# Shaping a minibinder against DNA polymerase III subunit chi

The target is DNA polymerase III subunit chi from Spiribacter.

Target sequence: MPRIDFYILTGEGADARAQFCCTLAAQAWRDGIDSAIITPDEAAAVHLDALLWRFEPTSFIPHGRTPRGEDIPIIINPHAGPGQWLINLADTLPSDWAARERIAEVISADEPSRQAGRQRYRQYQQAGVKPRTHHID

Starting 64-residue minibinder: SLRHNQRYYGWNQLVLARFEGQLASGRPGEARAAEIRSLIPALLQVMEETAERVERLAREEARR

Predicted structure:
Amino acid sequence: MPRIDFYILTGEGADARAQFCCTLAAQAWRDGIDSAIITPDEAAAVHLDALLWRFEPTSFIPHGRTPRGEDIPIIINPHAGPGQWLINLADTLPSDWAARERIAEVISADEPSRQAGRQRYRQYQQAGVKPRTHHID
Amino acid sequence: SLRHNQRYYGWNQLVLARFEGQLASGRPGEARAAEIRSLIPALLQVMEETAERVERLAREEARR
Repeated sequence: MPRIDFYILTGEGADARAQFCCTLAAQAWRDGIDSAIITPDEAAAVHLDALLWRFEPTSFIPHGRTPRGEDIPIIINPHAGPGQWLINLADTLPSDWAARERIAEVISADEPSRQAGRQRYRQYQQAGVKPRTHHID
Repeated sequence: SLRHNQRYYGWNQLVLARFEGQLASGRPGEARAAEIRSLIPALLQVMEETAERVERLAREEARR
């Protein structure tokens, strides 16, 4: 069963979630941890892919939208890549979520995001996992 | 780790090839082309540093 971390942001909306996701993904990559970023749709994946190019522009952090075996450590799409650490920007979970090592839930301050997050928190509890919660200023 | 840096170097080679191909094709607008030209020296520096790390880590692993 994965280790589950909820990151409760003070910023609202999809842009706050995407910006913090870049922080997590960059840190995971520096730590040698492959990540799978789950977006609600392809348009969000395209936006986040472009954002990560500019997030730390001279770091050239490896990322893409389509897996190339295990060559790309950060995969961004609606279907989840092969990475050990899921970073969830969608309000759903891939069917194999229980087989992953870690899940990061990124929750913006707006009520729709918080409500969807509470539903996933209950889902994790029903599966026998107690998530950890972090409040991000 | 050795694997982490090997993947990073391979990625940087792909990025460099893409940047050079885009400049040769002329498809990027002038602002994007100027941005790419400004990024290439940084990319080459990262590639050199990464190659040095790969060599060092490979020697360390061979001693185990």

All structures and binding outcomes here are computed predictions, so experiments might tell a different story.

## Around the target's Phe60 and Trp53

Does changing the binder's valine 46 to leucine cost us any binding? No, it gains predicted binding, and this candidate becomes the baseline, the design on which further changes are made. Val46, on the binder's second helix, rests against the target's Phe60, whereas the longer leucine only grazes Thr58, Ser59 and Phe60 in that target loop. Phe60 also trades its contact with the binder's Ala42 for one with Leu39, so the benefit may come from how the whole helix settles.

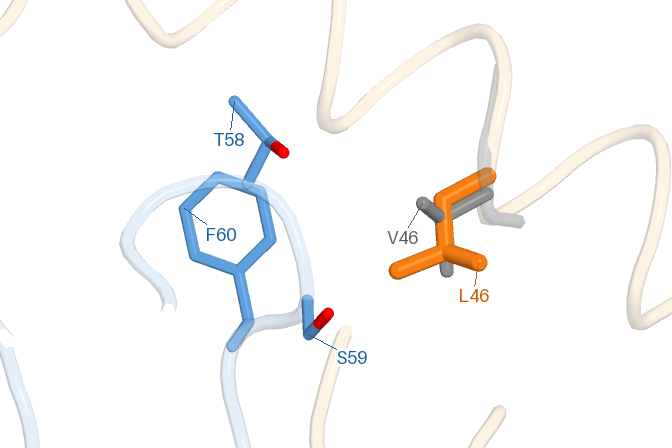
Valine 46 to leucine, with the old side chain in gray, the new one in orange and the target's Thr58, Ser59 and Phe60 in blue. In every panel, a dashed line is a polar contact in that particular model; the description keeps to bonds found in a majority of the models.

Does changing valine 15 to isoleucine and alanine 42 to glutamine undermine what the baseline does well? Yes, predicted binding falls, and both changes are dropped. Position 15, on the first helix, still meets the target's Trp53, and position 42 still meets its Thr58. The larger side chains may add bulk where small ones already fit, but the contacts show no clear cause.

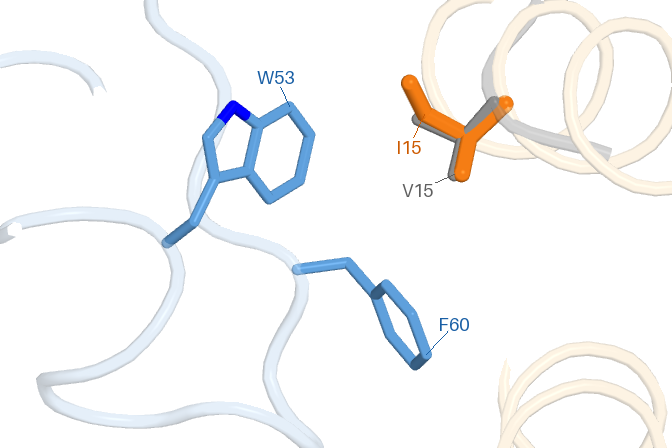
Valine 15 to isoleucine, beside the target's Trp53 and Phe60.

## The edge of the interface and beyond

Does a candidate with asparagine 12 to glutamine and leucine 14 to arginine gain or lose affinity? It gains predicted affinity and becomes the baseline. On the first helix, position 12 gives up a faint contact with the target's Phe60. Position 14 goes from brushing the target's Arg68 to brushing its Asp71 and Ile72, while the binder's Leu46 settles against target Ser59. A positive arginine plausibly suits the neighborhood of a negative aspartate, although the two changes arrive together and neither can claim the credit.

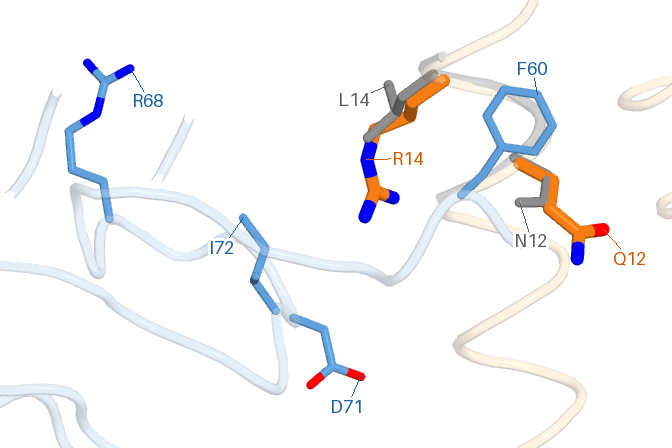
Leucine 14 to arginine and asparagine 12 to glutamine, with the target's Phe60, Arg68, Asp71 and Ile72.

Should we expect to keep, gain or lose binding with isoleucine 40 to threonine, proline 41 to valine, glutamate 52 to alanine and glutamate 55 to arginine? A gain is predicted, and all four join the baseline. None of these second-helix positions holds a lasting contact with the target before or after, so contacts do not explain it. Replacing proline, which cannot donate a backbone hydrogen bond, might steady the helix, and the more positive overall charge could also matter.

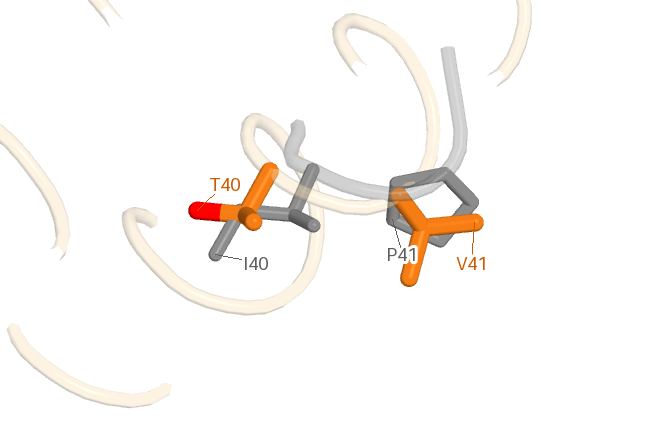
Isoleucine 40 to threonine and proline 41 to valine, with no target residue near enough to draw.

## Beside the target's Trp29

True or false: would changing histidine 4 to arginine beat the baseline? False, it is predicted to underperform, so histidine stays. His4, early in the first helix, lies against the target's Trp29. Arginine keeps that contact and adds a hydrogen bond to the Trp29 backbone. Farther along, however, the binder's Phe19 and Leu39 lose the target's Phe60, and the hydrogen bond to the Phe60 backbone passes from binder Trp11 to Tyr8. The new bond seems to come at the price of packing elsewhere.

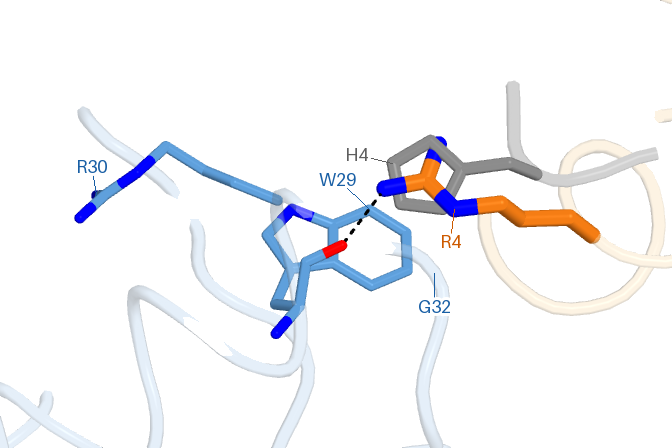
Histidine 4 to arginine, near the target's Trp29, Arg30 and Gly32.

Is there a binding cost to changing tyrosine 8 to aspartate, arginine 18 to asparagine, phenylalanine 19 to methionine and alanine 42 to methionine? Yes, the predicted loss is large, and the baseline stands. Tyr8 lies against the target's Trp29 and Pro62 and hydrogen bonds to its Ser59 backbone. Aspartate touches and hydrogen bonds to Trp29 but reaches neither of the others, and the binder's His4 loses Trp29.

Met19 only skims the target's Phe60, Asn18 loses a slight contact with its Trp53, and Met42 stays on its Thr58. Removing two aromatic rings from a hydrophobic surface is a likely cause, though no change is isolated.

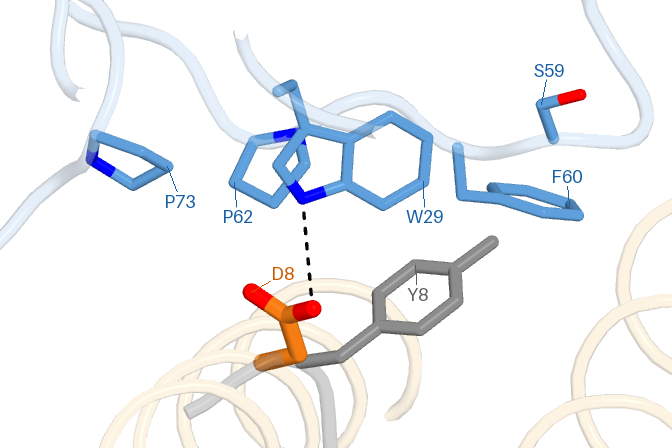
Tyrosine 8 to aspartate, among the target's Trp29, Ser59, Phe60, Pro62 and Pro73.

## The hydrophobic cluster around the target's Phe60

Does changing leucine 43 to tyrosine undermine the baseline? Yes, modelled binding is far worse, and leucine stays. Both side chains reach the target's Phe60 from the second helix. With tyrosine, though, the binder's Phe19, Ala42 and Leu46 lose their respective contacts with target Phe60, Thr58 and Ser59. The larger, rigid ring may prop its neighbors away from the loop.

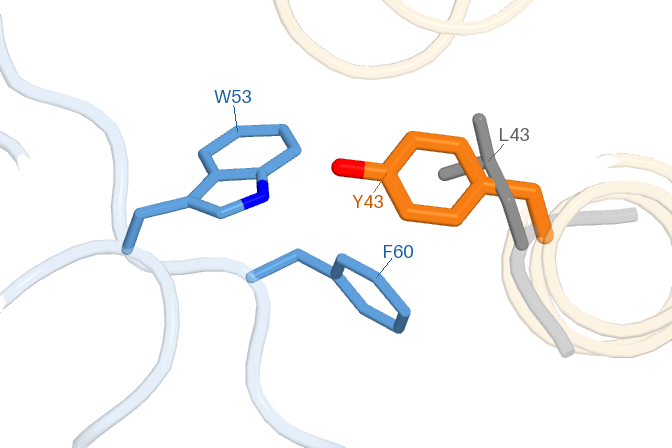
Leucine 43 to tyrosine, with the target's Trp53 and Phe60.

Is affinity gained or lost by changing leucine 43 to tryptophan? Predicted affinity drops sharply, and the candidate is set aside. It has no reliable bound arrangement, so we cannot say what replaces leucine's contact with the target's Phe60. Together with the tyrosine result, this suggests that position 43 has too little room for a large aromatic ring.

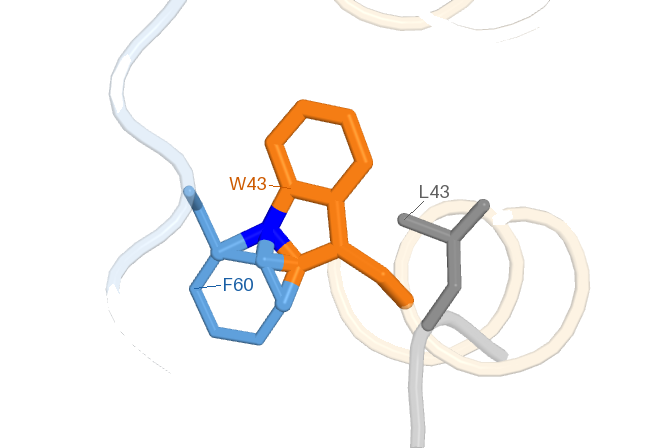
Leucine 43 to tryptophan, next to the target's Phe60.

Is binding likely to hold, rise or fall with tryptophan 11 to isoleucine and valine 15 to isoleucine? It is expected to fall a long way, so neither is kept. In the baseline, Trp11 spans the target's Trp53, Pro62 and His63 and hydrogen bonds to its Phe60 backbone, while Val15 touches target Trp53 and Phe60. The candidate cannot be placed on the target with confidence. Isoleucine lacks both tryptophan's broad face and its ring NH, a plausible reason, although position 15 may contribute too.

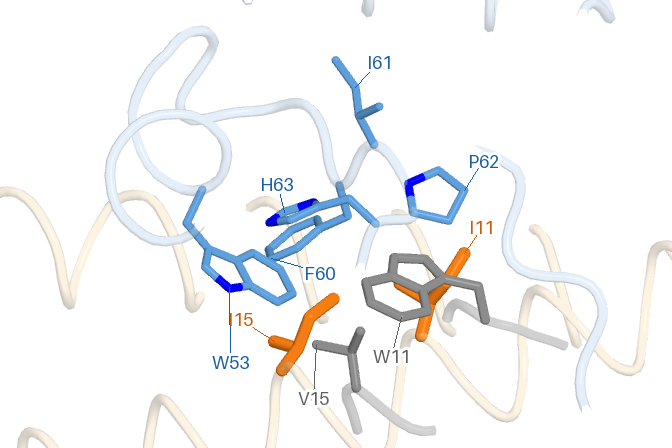
Tryptophan 11 and valine 15 each changed to isoleucine, with the target's Trp53, Phe60, Ile61, Pro62 and His63.

True or false: would phenylalanine 19 to tryptophan with alanine 42 to leucine outperform the baseline? False, it is predicted to bind far worse and is dropped. Trp19 keeps the target's Phe60 and adds its Trp53, while position 42 moves from target Thr58 to Phe60. Meanwhile the binder's Leu39 and Leu46 lose their packing on that loop, and its Tyr8 takes over Trp11's backbone hydrogen bond. Extra bulk on both helices probably crowds the cluster.

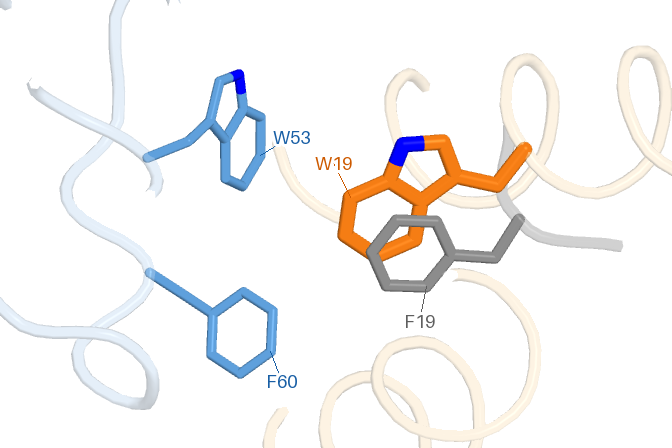
Phenylalanine 19 to tryptophan, beside the target's Trp53 and Phe60.

## The flanks of the cluster

Do we pay in binding for glycine 10 to arginine, arginine 14 to leucine, leucine 46 to valine and glutamate 48 to arginine? Yes, predicted binding declines, and the baseline is unchanged. Positions 10 and 48 have no steady target partner in either form. Leu14 meets the target's Glu70 in place of Asp71 and Ile72, and Val46 meets its Phe60 in place of Ser59. Phe60 also swaps the binder's Leu39 for Ala42, reversing the first candidate's shift. Undoing two earlier changes may explain the loss, though the new arginines could play a part.

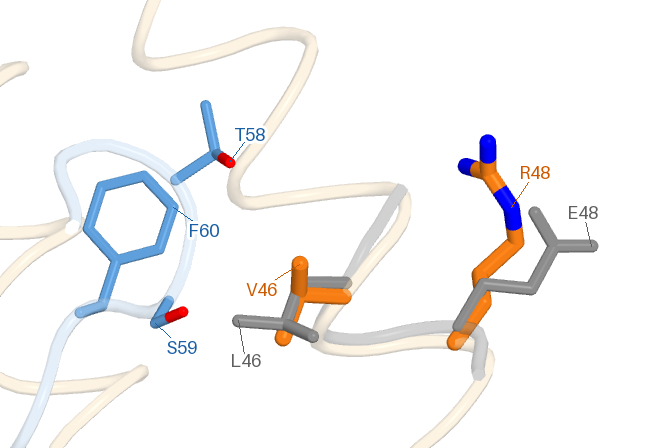
Leucine 46 to valine and glutamate 48 to arginine, with the target's Thr58, Ser59 and Phe60.

Does changing leucine 39 to tryptophan work against the baseline's strengths? Yes, computed binding weakens, so leucine remains. Tryptophan still touches the target's Phe60, but the binder's Ala42 slides from target Thr58 to Phe60, and binder Arg32 ends up near target Arg54. The big ring may shift the binder enough to bring these two positive charges unfavorably close.

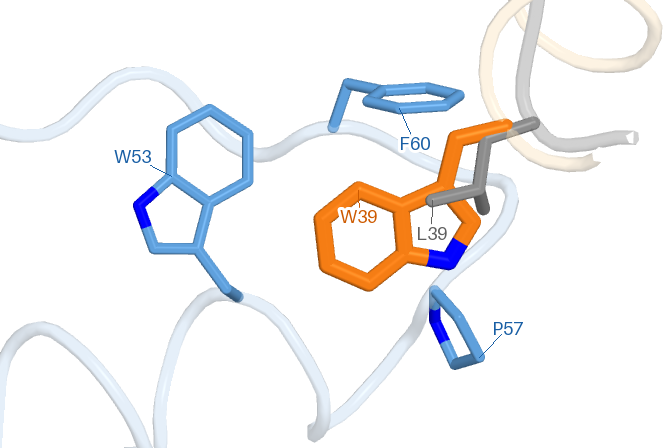
Leucine 39 to tryptophan, near the target's Trp53, Pro57 and Phe60.

Does a candidate with valine 15 to leucine and arginine 18 to phenylalanine gain or lose affinity? It loses predicted affinity and is not carried forward. Leu15 touches the target's Trp53 and Phe60 just as valine does, while Phe18 loses arginine's light touch on Trp53. Elsewhere, binder Arg7 comes off target Pro73, and binder Ala42 leaves target Thr58. A larger residue at 15 may nudge the helices, but its effect cannot be separated from that of position 18.

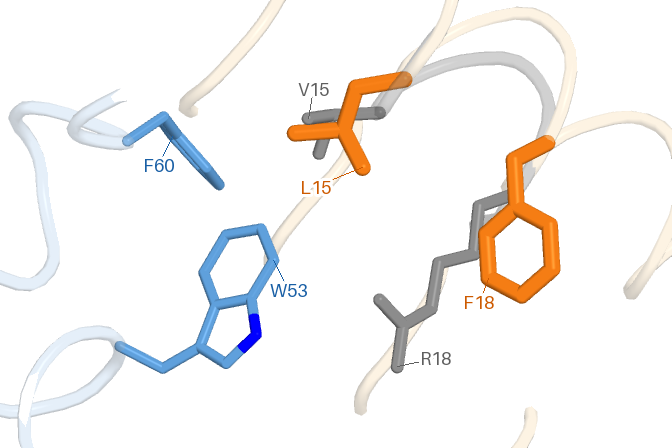
Valine 15 to leucine and arginine 18 to phenylalanine, with the target's Trp53 and Phe60.

Should changing leucine 39 to isoleucine keep, gain or lose binding? A large loss is predicted, and leucine stays. Isoleucine still reaches the target's Phe60, and the binder's Leu46 moves there from target Ser59, but binder Phe19 and Ala42 lose their hold on the loop. Isoleucine is the same size as leucine and branches closer to the backbone. Alongside the tryptophan result, this suggests that position 39 depends on leucine's particular shape.

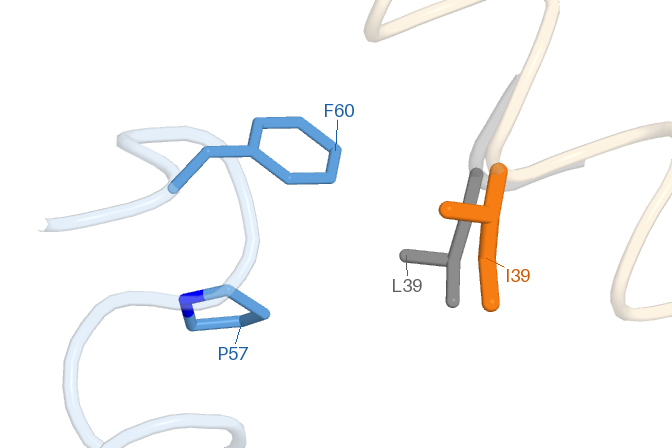
Leucine 39 to isoleucine, beside the target's Pro57 and Phe60.

## From the target's acidic edge to its Ser59

True or false: would changing arginine 14 to phenylalanine improve on the baseline? False, it falls far short in predicted binding, and arginine is retained. Arg14 only brushes the target's Asp71 and Ile72, yet with phenylalanine no dependable complex emerges. A flexible, positive side chain probably suits this acidic edge better than a hydrophobic one, though such light contacts do not explain the size of the drop.

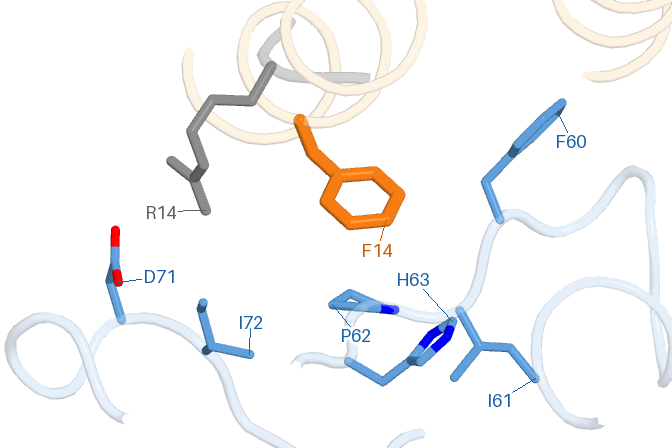
Arginine 14 to phenylalanine, laid onto the baseline's pose, with the target's Phe60, Ile61, Pro62, His63, Asp71 and Ile72.

Does it cost any binding to change arginine 7 to lysine, arginine 14 to glutamine, valine 15 to isoleucine and leucine 46 to alanine? Yes, the predicted cost is heavy, and none is kept. In the baseline, Arg7 on the first helix forms a salt bridge with the target's Asp34 and lies along its Asp71 and Pro73. Lysine keeps the charge but lacks arginine's flat, hydrogen-bonding tip. The other changes remove a charge near target Asp71, add bulk by Trp53 and shorten the reach to Ser59. Any could matter, and the candidate's placement is too uncertain to reveal new contacts.

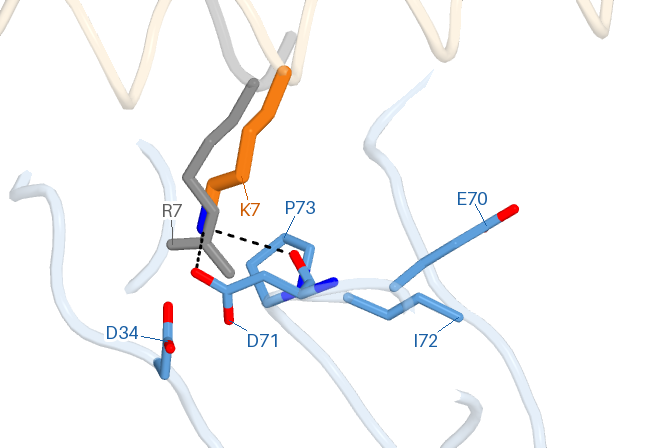
Arginine 7 to lysine, with the target's Asp34, Glu70, Asp71, Ile72 and Pro73.

Is the baseline undermined by arginine 14 to leucine, phenylalanine 19 to tyrosine, leucine 46 to valine and alanine 52 to glutamate? Yes, predicted binding is much weaker, and the candidate is dropped. Leu14 grazes the target's Arg68 instead of Asp71 and Ile72, and the binder's Arg7 also loses Asp71. Tyr19 and Val46 both touch target Phe60, while position 52 remains out of contact. Three changes restore starting residues and the fourth adds a hydroxyl near a hydrophobic cluster, so the loss may have several sources.

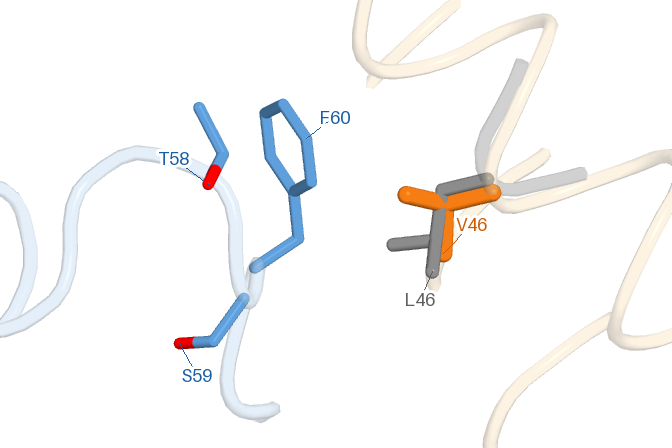
Leucine 46 to valine, against the target's Thr58, Ser59 and Phe60.

## The whole interface

The best design is the fourth candidate, predicted to bind far better than the start and with a confidently modelled interface. It carries asparagine 12 to glutamine, leucine 14 to arginine, isoleucine 40 to threonine, proline 41 to valine, valine 46 to leucine, glutamate 52 to alanine and glutamate 55 to arginine.

Final sequence: SLRHNQRYYGWQQRVLARFEGQLASGRPGEARAAEIRSLTVALLQLMEETAARVRRLAREEARR

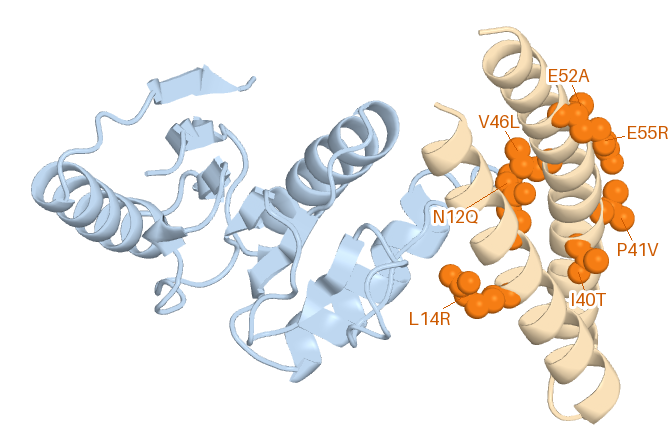
The final complex, with the target in pale blue, the binder in pale orange and side chains that differ from the start as orange spheres.

The predictions favor a binder that surrounds the target's Phe60 with closely fitting hydrophobic side chains: Val15, Phe19, Leu39 and Leu43. Beside them, a small Ala42 meets target Thr58, and Leu46 meets target Ser59. On the first helix they favor rings, with His4 and Tyr8 against the target's Trp29 and Trp11 across its Trp53, Pro62 and His63. Tyr8 and Trp11 also hydrogen bond to the target's backbone. At the acidic edge they favor arginine, with Arg7 paired to target Asp34 and Arg14 near target Asp71. Single changes support the choices at 4, 14, 39, 43 and 46, while the others rest on contacts and combined changes.

The predictions argue against large aromatics at 39 and 43, isoleucine at 39 and hydrophobic residues at 14. With less certainty, they also disfavor extra bulk at 15, 19 and 42 and removing the rings at 8 and 11. Overall, they favor preserving the central cluster and seeking gains at its edges and in the helix that supports it.